Side-chain swaps in an antibody Fv against an Enterobacter HEAT repeat protein

An arginine on a target helix, surrounded by loops from both antibody chains, is the most distinctive residue of this site. The target is a HEAT repeat domain-containing protein from Enterobacter, possibly a single domain of it. All structures and binding changes here are computational predictions, not laboratory measurements.

Target sequence: MEILMEHDVVTRLIELTRKSDNRIAVSAIYALGEGAPTTREVIARLLELTNKADPELAAASASALGRIFRRR

Starting Fv: VH: QVQLQESGPGLVAPSQSLSITCTVSGFSLTYYDVNWVRQPPGKGLEWLGMIWASGSTYYNSALKSRLSISKDNSKSQVFLKMNSLHTDDTARYYCAREIKMSLDYWGQGTTLTVSS VL: DIVLTQSPASLSASVGETVTITCRASGNIGITLAWYQQKQGKSPQLLVYSTSFLDDGVPSRFSGSGSGTQYSLKINSLQPEDFGSYYCQHATYNTSTFGGGTKLEIK

Backbone model:
Amino acid sequence: MEILMEHDVVTRLIELTRKSDNRIAVSAIYALGEGAPTTREVIARLLELTNKADPELAAASASALGRIFRRR
Amino acid sequence: QVQLQESGPGLVAPSQSLSITCTVSGFSLTYYDVNWVRQPPGKGLEWLGMIWASGSTYYNSALKSRLSISKDNSKSQVFLKMNSLHTDDTARYYCAREIKMSLDYWGQGTTLTVSS
Amino acid sequence: DIVLTQSPASLSASVGETVTITCRASGNIGITLAWYQQKQGKSPQLLVYSTSFLDDGVPSRFSGSGSGTQYSLKINSLQPEDFGSYYCQHATYNTSTFGGGTKLEIK
Repeated sequence: MEILMEHDVVTRLIELTRKSDNRIAVSAIYALGEGAPTTREVIARLLELTNKADPELAAASASALGRIFRRR
Repeated sequence: QVQLQESGPGLVAPSQSLSITCTVSGFSLTYYDVNWVRQPPGKGLEWLGMIWASGSTYYNSALKSRLSISKDNSKSQVFLKMNSLHTDDTARYYCAREIKMSLDYWGQGTTLTVSS
Repeated sequence: DIVLTQSPASLSASVGETVTITCRASGNIGITLAWYQQKQGKSPQLLVYSTSFLDDGVPSRFSGSGSGTQYSLKINSLQPEDFGSYYCQHATYNTSTFGGGTKLEIK
């Protein structure tokens, strides 16, 4: 059994991915990839972020998607 | 151990409403999405809709106007409501837990018969 | 909306044979294709998630593969307990759809 991230923490991390400061947004994206459950909401947000024009956010999100599926 | 169990009225008249309760144990509704699926006798599976762990709901577009899904996290219950029933809604109704966008645990299902 | 077309609709095979069931999508789908087995009178059971990963406890004679619009479930060395119906399923973040099913009968 894996330790799952609490819902409130997942919700907060998703909110942080919307911050204009990329240090905050990228950190939240990587945190989702490290610990978030593979749920529709998490996948939806990460997929949306891969479509961002900002290459730093898009690259971080692609990495997080790969990581979330590999560890599950 | 993960379990889901559906309970519903069994027999309902046309034009009435259906309410089915899915009671879950062995996992938290705050961590997992739950889906509703039905199967008419002798036919295939039809996805009805889902409720995300966060509470967001989504529905089969062909049925959306008649469906409502809600839940009570503290009671470990998910609810399906369907309005304006007709005989074509006769089916076995399942709830199922989702992980990795796949349905890893299913209830045994409950049969609804809509009889005119 | 994506439509999943399974083939064949029904199939008869002997114990020990290898069978392949296919699922064709009306447009490209990602990695969220799953396969379910449903034995007569029972609830469906997950066999394969994310195209090719076996659920816990699923025998290794089952394998899933595919990409784009073409996906397959292969059963090597068919056993008597494998008969039943098989369904593929695709999911996006807010929708799911099932294929029409394949009924596998033992000769």

Numbering is sequential along each chain. Antibody residues are marked HC (heavy chain) or LC (light chain), and unmarked residues are the target's. Each design is made from, and compared with, the best design so far.

In the starting model that arginine, Arg40, forms a salt bridge with HC Glu98 and lies against HC Met50, Trp52 and Met101. It also hydrogen bonds to LC Ser96 and the backbone of LC Thr92 and Thr95.

The first design combines HC E98Y with LC S50M/Y93Q, and predicted binding is weaker. No reliable pose emerges. The swaps remove the acid in CDR-H3 that pairs with Arg40, enlarge a serine grazing Phe69, and replace a ring resting on Ala44. The lost charge is a plausible cause, though not an isolated one.

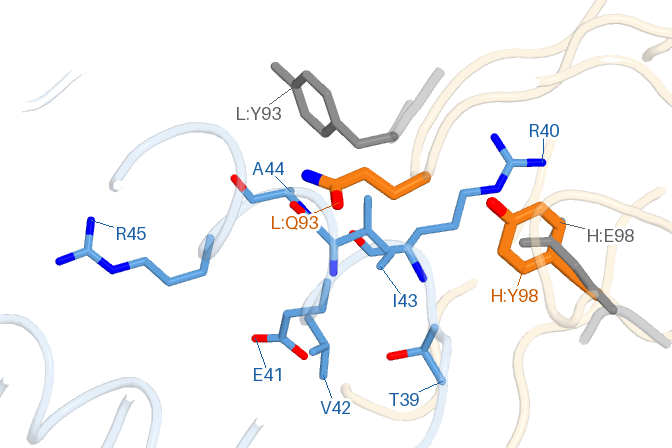
LC Y93Q and HC E98Y overlaid on the earlier pose near Arg40 and Ala44, with old side chains gray, new ones orange and target residues blue. Here and below, any dashes link polar atoms that lie close in one sampled model; only those that persist from model to model count as bonds in the text.

HC D33M/K100E weakens predicted binding and leaves the pose uncertain. Methionine cannot reproduce the hydrogen bond from HC Asp33, in CDR-H1, to the Arg40 backbone. HC Lys100 lies against Thr38 and Arg72, but an acid there, despite the nearby positive charge, does not rescue the pair.

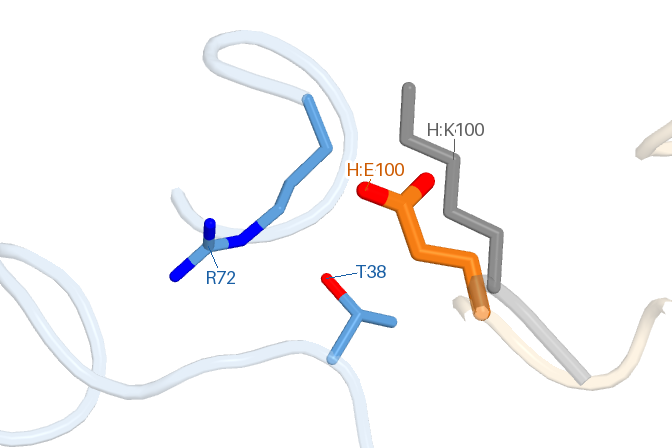
HC K100E overlaid on the earlier pose beside Thr38 and Arg72.

With HC Y32M/E98Q, predicted binding is weaker, and the Fv cannot be placed with confidence. HC Tyr32 normally contacts Leu4. Glutamine keeps the shape of HC Glu98 without its charge, which suggests that Arg40 needs an acidic partner, although the lost ring may also matter.

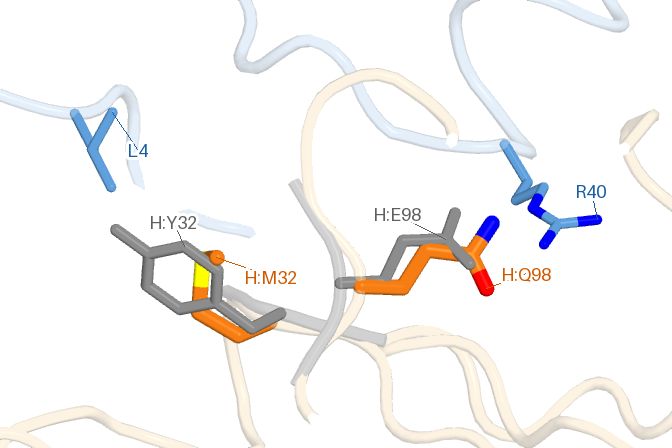
HC E98Q/Y32M overlaid on the earlier pose with Arg40 and Leu4.

HC Y31L/E98Y with LC S50M gives weaker predicted binding and no dependable model. Leucine replaces a ring lying against Glu6, but its effect cannot be separated from the missing Arg40 salt bridge or the bulkier side chain near Phe69.

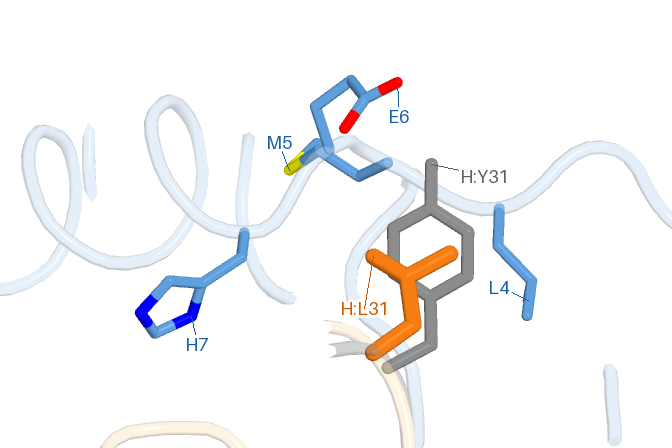
HC Y31L overlaid on the earlier pose near Leu4 and Glu6.

HC S54R with LC F53Y makes predicted binding stronger. In CDR-H2, the serine's hydrogen bond to Glu41 gives way to an arginine that lies along the glutamate and forms a salt bridge. HC Lys100 also trades its Arg72 contact for Ile43 and the Arg71 backbone. Neither side chain at LC position 53 steadily touches the target, so the charge pair is the likelier contributor. Both swaps are carried forward.

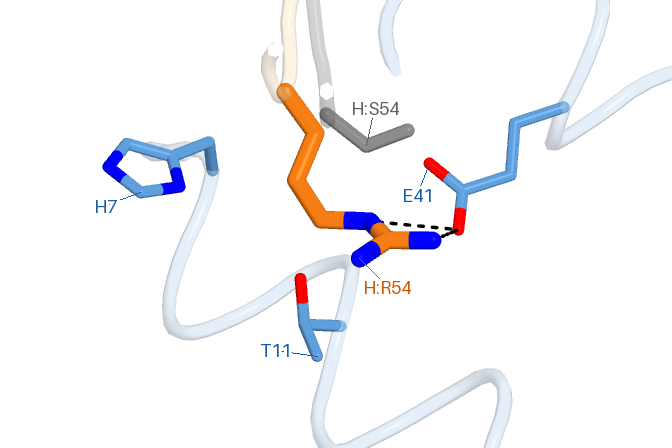
HC S54R with His7, Thr11 and Glu41.

Predicted binding for HC Y31I/W52Y is much weaker, with no trustworthy pose. HC Tyr31 had covered Leu4 and Glu6, while HC Trp52 spanned Arg40 and Glu41. The smaller replacements may cover these surfaces less well.

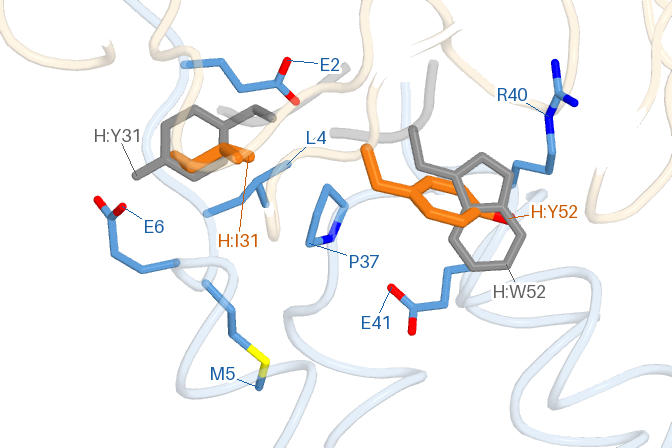
HC Y31I/W52Y near Leu4, Glu6, Arg40 and Glu41.

HC Y32I/R54L yields weaker predicted binding and an unresolved arrangement. HC Tyr32 only brushes Leu4 by now, so the more evident loss is the Glu41 salt bridge, which leucine cannot form.

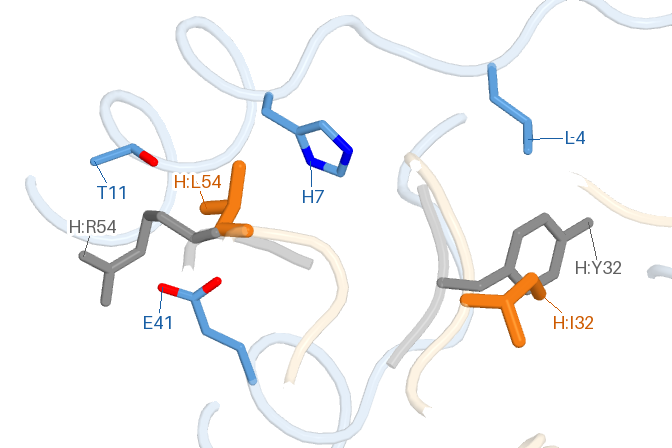
HC R54L/Y32I with Leu4, His7, Thr11 and Glu41.

For HC K100Y with LC G30D, predicted binding is stronger. The CDR-H3 tyrosine keeps the lysine's backbone hydrogen bond to Thr38 and its contacts with Thr38 and Phe69. It leaves Ile43, reaches Ile68 and Arg72, and hydrogen bonds to the backbone of Ile68 instead of Arg71. A ring tipped with a hydroxyl seems suited to this partly hydrophobic patch. HC Ile99 and LC Tyr49 also gain contact with Arg72, whereas LC Asp30 only skims Leu47 and Asn51. Both swaps join the best design so far.

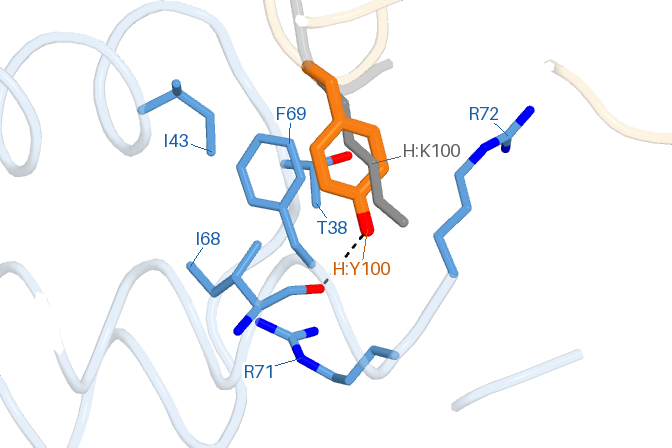
HC K100Y among Thr38, Ile68, Phe69, Arg71 and Arg72.

HC Y100V with LC T32S leaves predicted binding much weaker and the pose in doubt. Valine has neither the reach nor the hydroxyl to bond with the Ile68 backbone. LC Thr32 had only a marginal contact with Leu47, though its replacement may contribute.

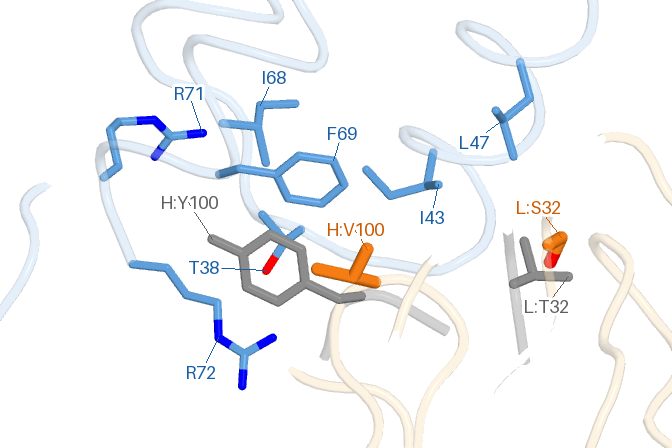
HC Y100V and LC T32S near Thr38, Leu47, Ile68 and Phe69.

Pairing HC I99F with LC S96R makes predicted binding much weaker, and no convincing complex forms. Phenylalanine adds bulk where HC Ile99 meets Arg72. In CDR-L3, a small hydrogen-bonding partner of Arg40 becomes a long side chain of like charge, probably crowding and repelling it.

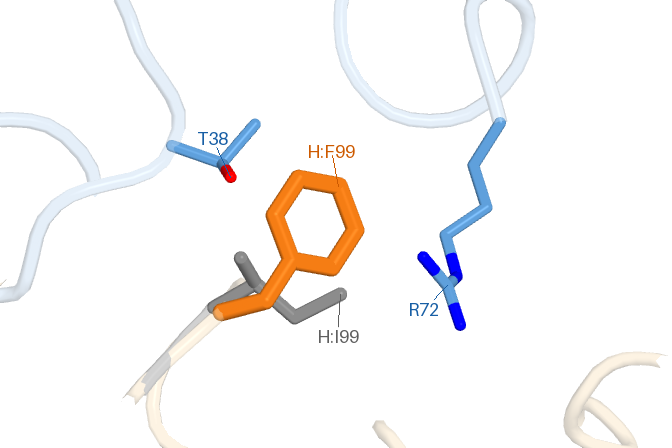
HC I99F overlaid on the earlier pose beside Thr38 and Arg72.

LC Y93R/N94D/S96T strengthens predicted binding. LC Arg93 rests on Ala44, which the tyrosine by now only grazed. LC Asp94 stays at the fringe of Arg40, and LC Thr96 preserves the serine's hydrogen bond to it. These modest contact changes do not clearly explain the gain. All three swaps are kept.

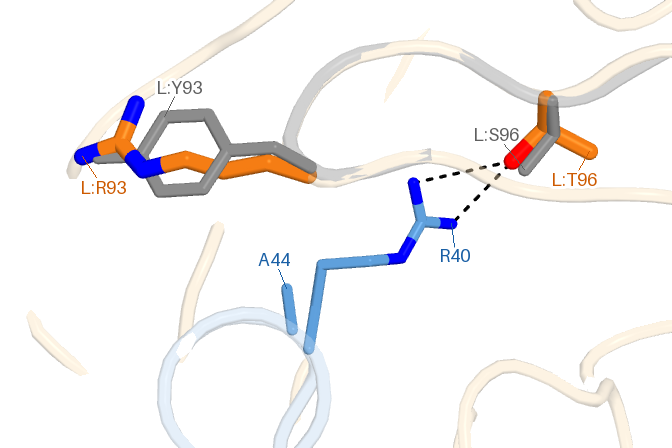
LC Y93R/S96T with Arg40 and Ala44.

With HC Y31N/Y100V, predicted binding is weaker. HC Asn31 still contacts Leu4. HC Val100 retains Thr38 and Phe69 but loses the Arg72 contact and the Ile68 hydrogen bond, and the framework residue LC Tyr49 loses its Phe69 contact and its hydrogen bond to Arg72. New contacts elsewhere with Leu47 and Phe69 apparently fail to compensate.

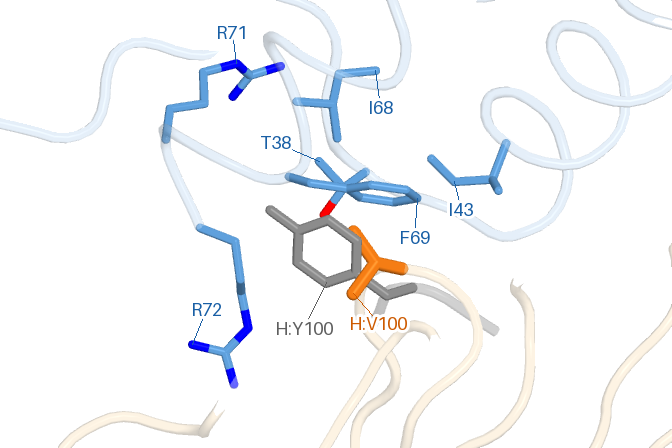
HC Y100V near Thr38, Ile68, Phe69 and Arg72.

HC I99Q with LC A91W/R93D results in weaker predicted binding. HC Gln99 exchanges packing on Arg72 for a hydrogen bond to Thr38, and LC Asp93 has little hold on Ala44. LC Trp91 now lies against Arg40, but HC Trp52 no longer does, and LC Ser50 and Tyr53 lose Phe69. The new contacts seem to cost more established packing than they replace.

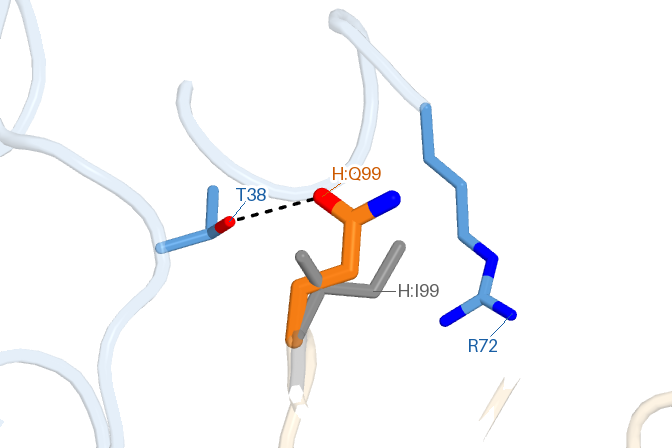
HC I99Q with Thr38 and Arg72.

Predicted binding is much weaker for HC E98T with LC Y53W, which has no credible pose. Threonine is too short and lacks the charge to stand in for the glutamate at Arg40. Tryptophan also enlarges a CDR-L2 ring that by this stage sits against Phe69, so either swap could be responsible.

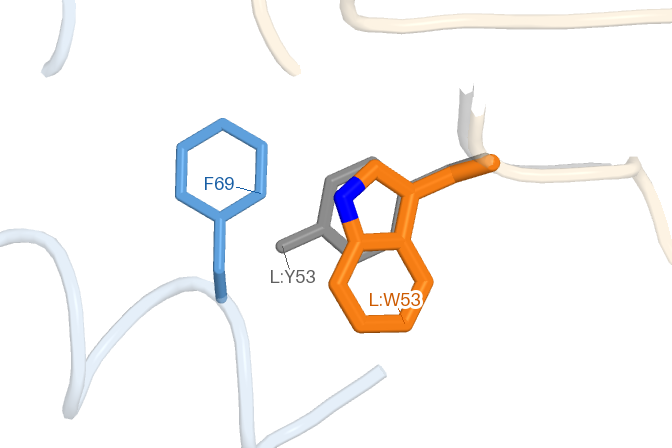
LC Y53W overlaid on the earlier pose beside Phe69.

HC E98D with LC R93L/T95S gives weaker predicted binding. The aspartate keeps the Arg40 salt bridge, LC Ser95 keeps its backbone hydrogen bond, and LC Leu93 contacts Glu41 and Ala44. However, HC Trp52 loses Arg40 and HC Ile99 loses Arg72. The shorter acid may shift the surrounding packing, but the light-chain swaps could too.

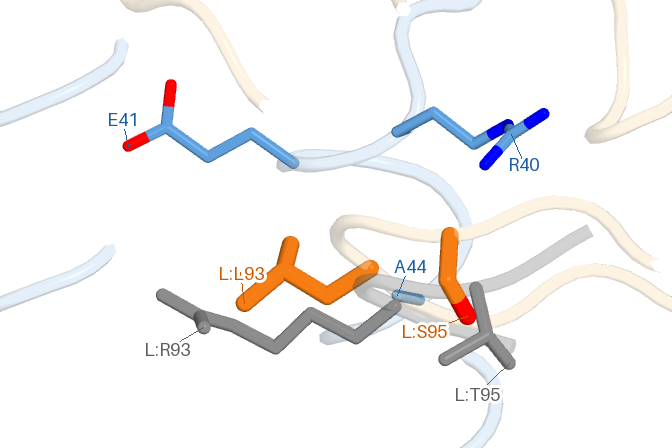
LC R93L/T95S with Arg40, Glu41 and Ala44.

Under HC Y100N with LC D94Y, predicted binding is weaker. Asparagine holds the Thr38 backbone bond and the Phe69 contact but gives up packing on Thr38 and Arg72 and the bond to Ile68. Like valine, it appears too short. LC Tyr94 remains peripheral to Arg40, while LC Arg93 comes close to the like-charged Arg18.

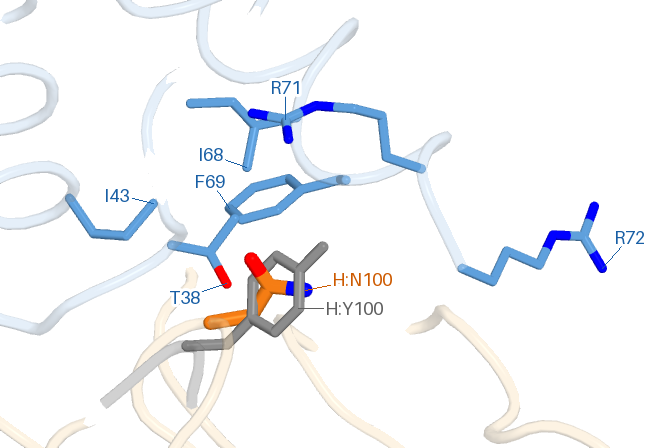
HC Y100N near Thr38, Ile68, Phe69 and Arg72.

HC D33R with LC Y49F/A91R produces much weaker predicted binding and no secure placement. The swaps put more positive charge beside Arg40, remove the aspartate that touches Thr39 and bonds to the Arg40 backbone, and delete the hydroxyl available to Arg72. Any of these could be costly.

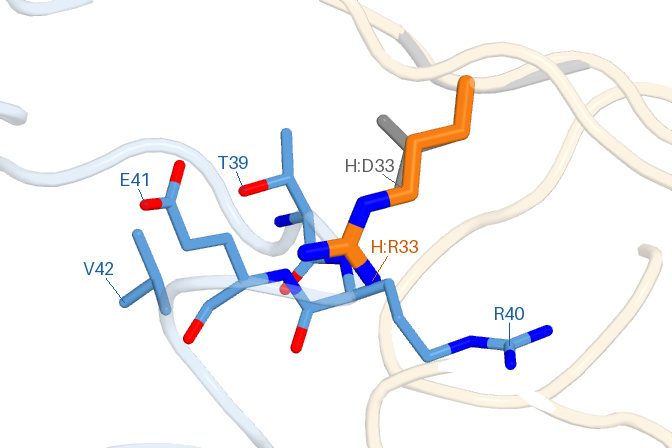
HC D33R overlaid on the earlier pose near Thr39, Arg40 and Glu41.

The best design overall carries HC S54R/K100Y and LC G30D/F53Y/Y93R/N94D/S96T. Its predicted binding is much stronger than that of the starting Fv, and its modelled interface is moderately confident.

Final Fv: VH: QVQLQESGPGLVAPSQSLSITCTVSGFSLTYYDVNWVRQPPGKGLEWLGMIWARGSTYYNSALKSRLSISKDNSKSQVFLKMNSLHTDDTARYYCAREIYMSLDYWGQGTTLTVSS VL: DIVLTQSPASLSASVGETVTITCRASGNIDITLAWYQQKQGKSPQLLVYSTSYLDDGVPSRFSGSGSGTQYSLKINSLQPEDFGSYYCQHATRDTTTFGGGTKLEIK

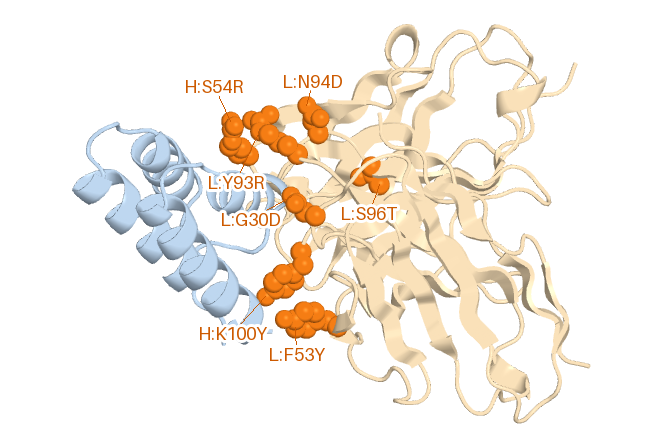
The final complex, with the target pale blue, the Fv pale orange and side chains that differ from the start as orange spheres.

Because the swaps come in groups, preferences at single positions remain inferences. Around Arg40, the predictions favor glutamate at HC 98, aspartate at HC 33, tryptophan at HC 52 and a small hydroxyl side chain at LC 96. At Glu41 they favor a long positive partner, arginine at HC 54. The patch formed by Thr38, Ile68, Phe69 and Arg72 is best served by tyrosine at HC 100, supported in the final model by HC Ile99, LC Tyr49 and Tyr53, and a salt bridge from LC Asp55 to Arg72. They argue against neutralizing HC 98, placing arginine at HC 33, LC 91 or LC 96 beside Arg40, and shortening the side chain at HC 100.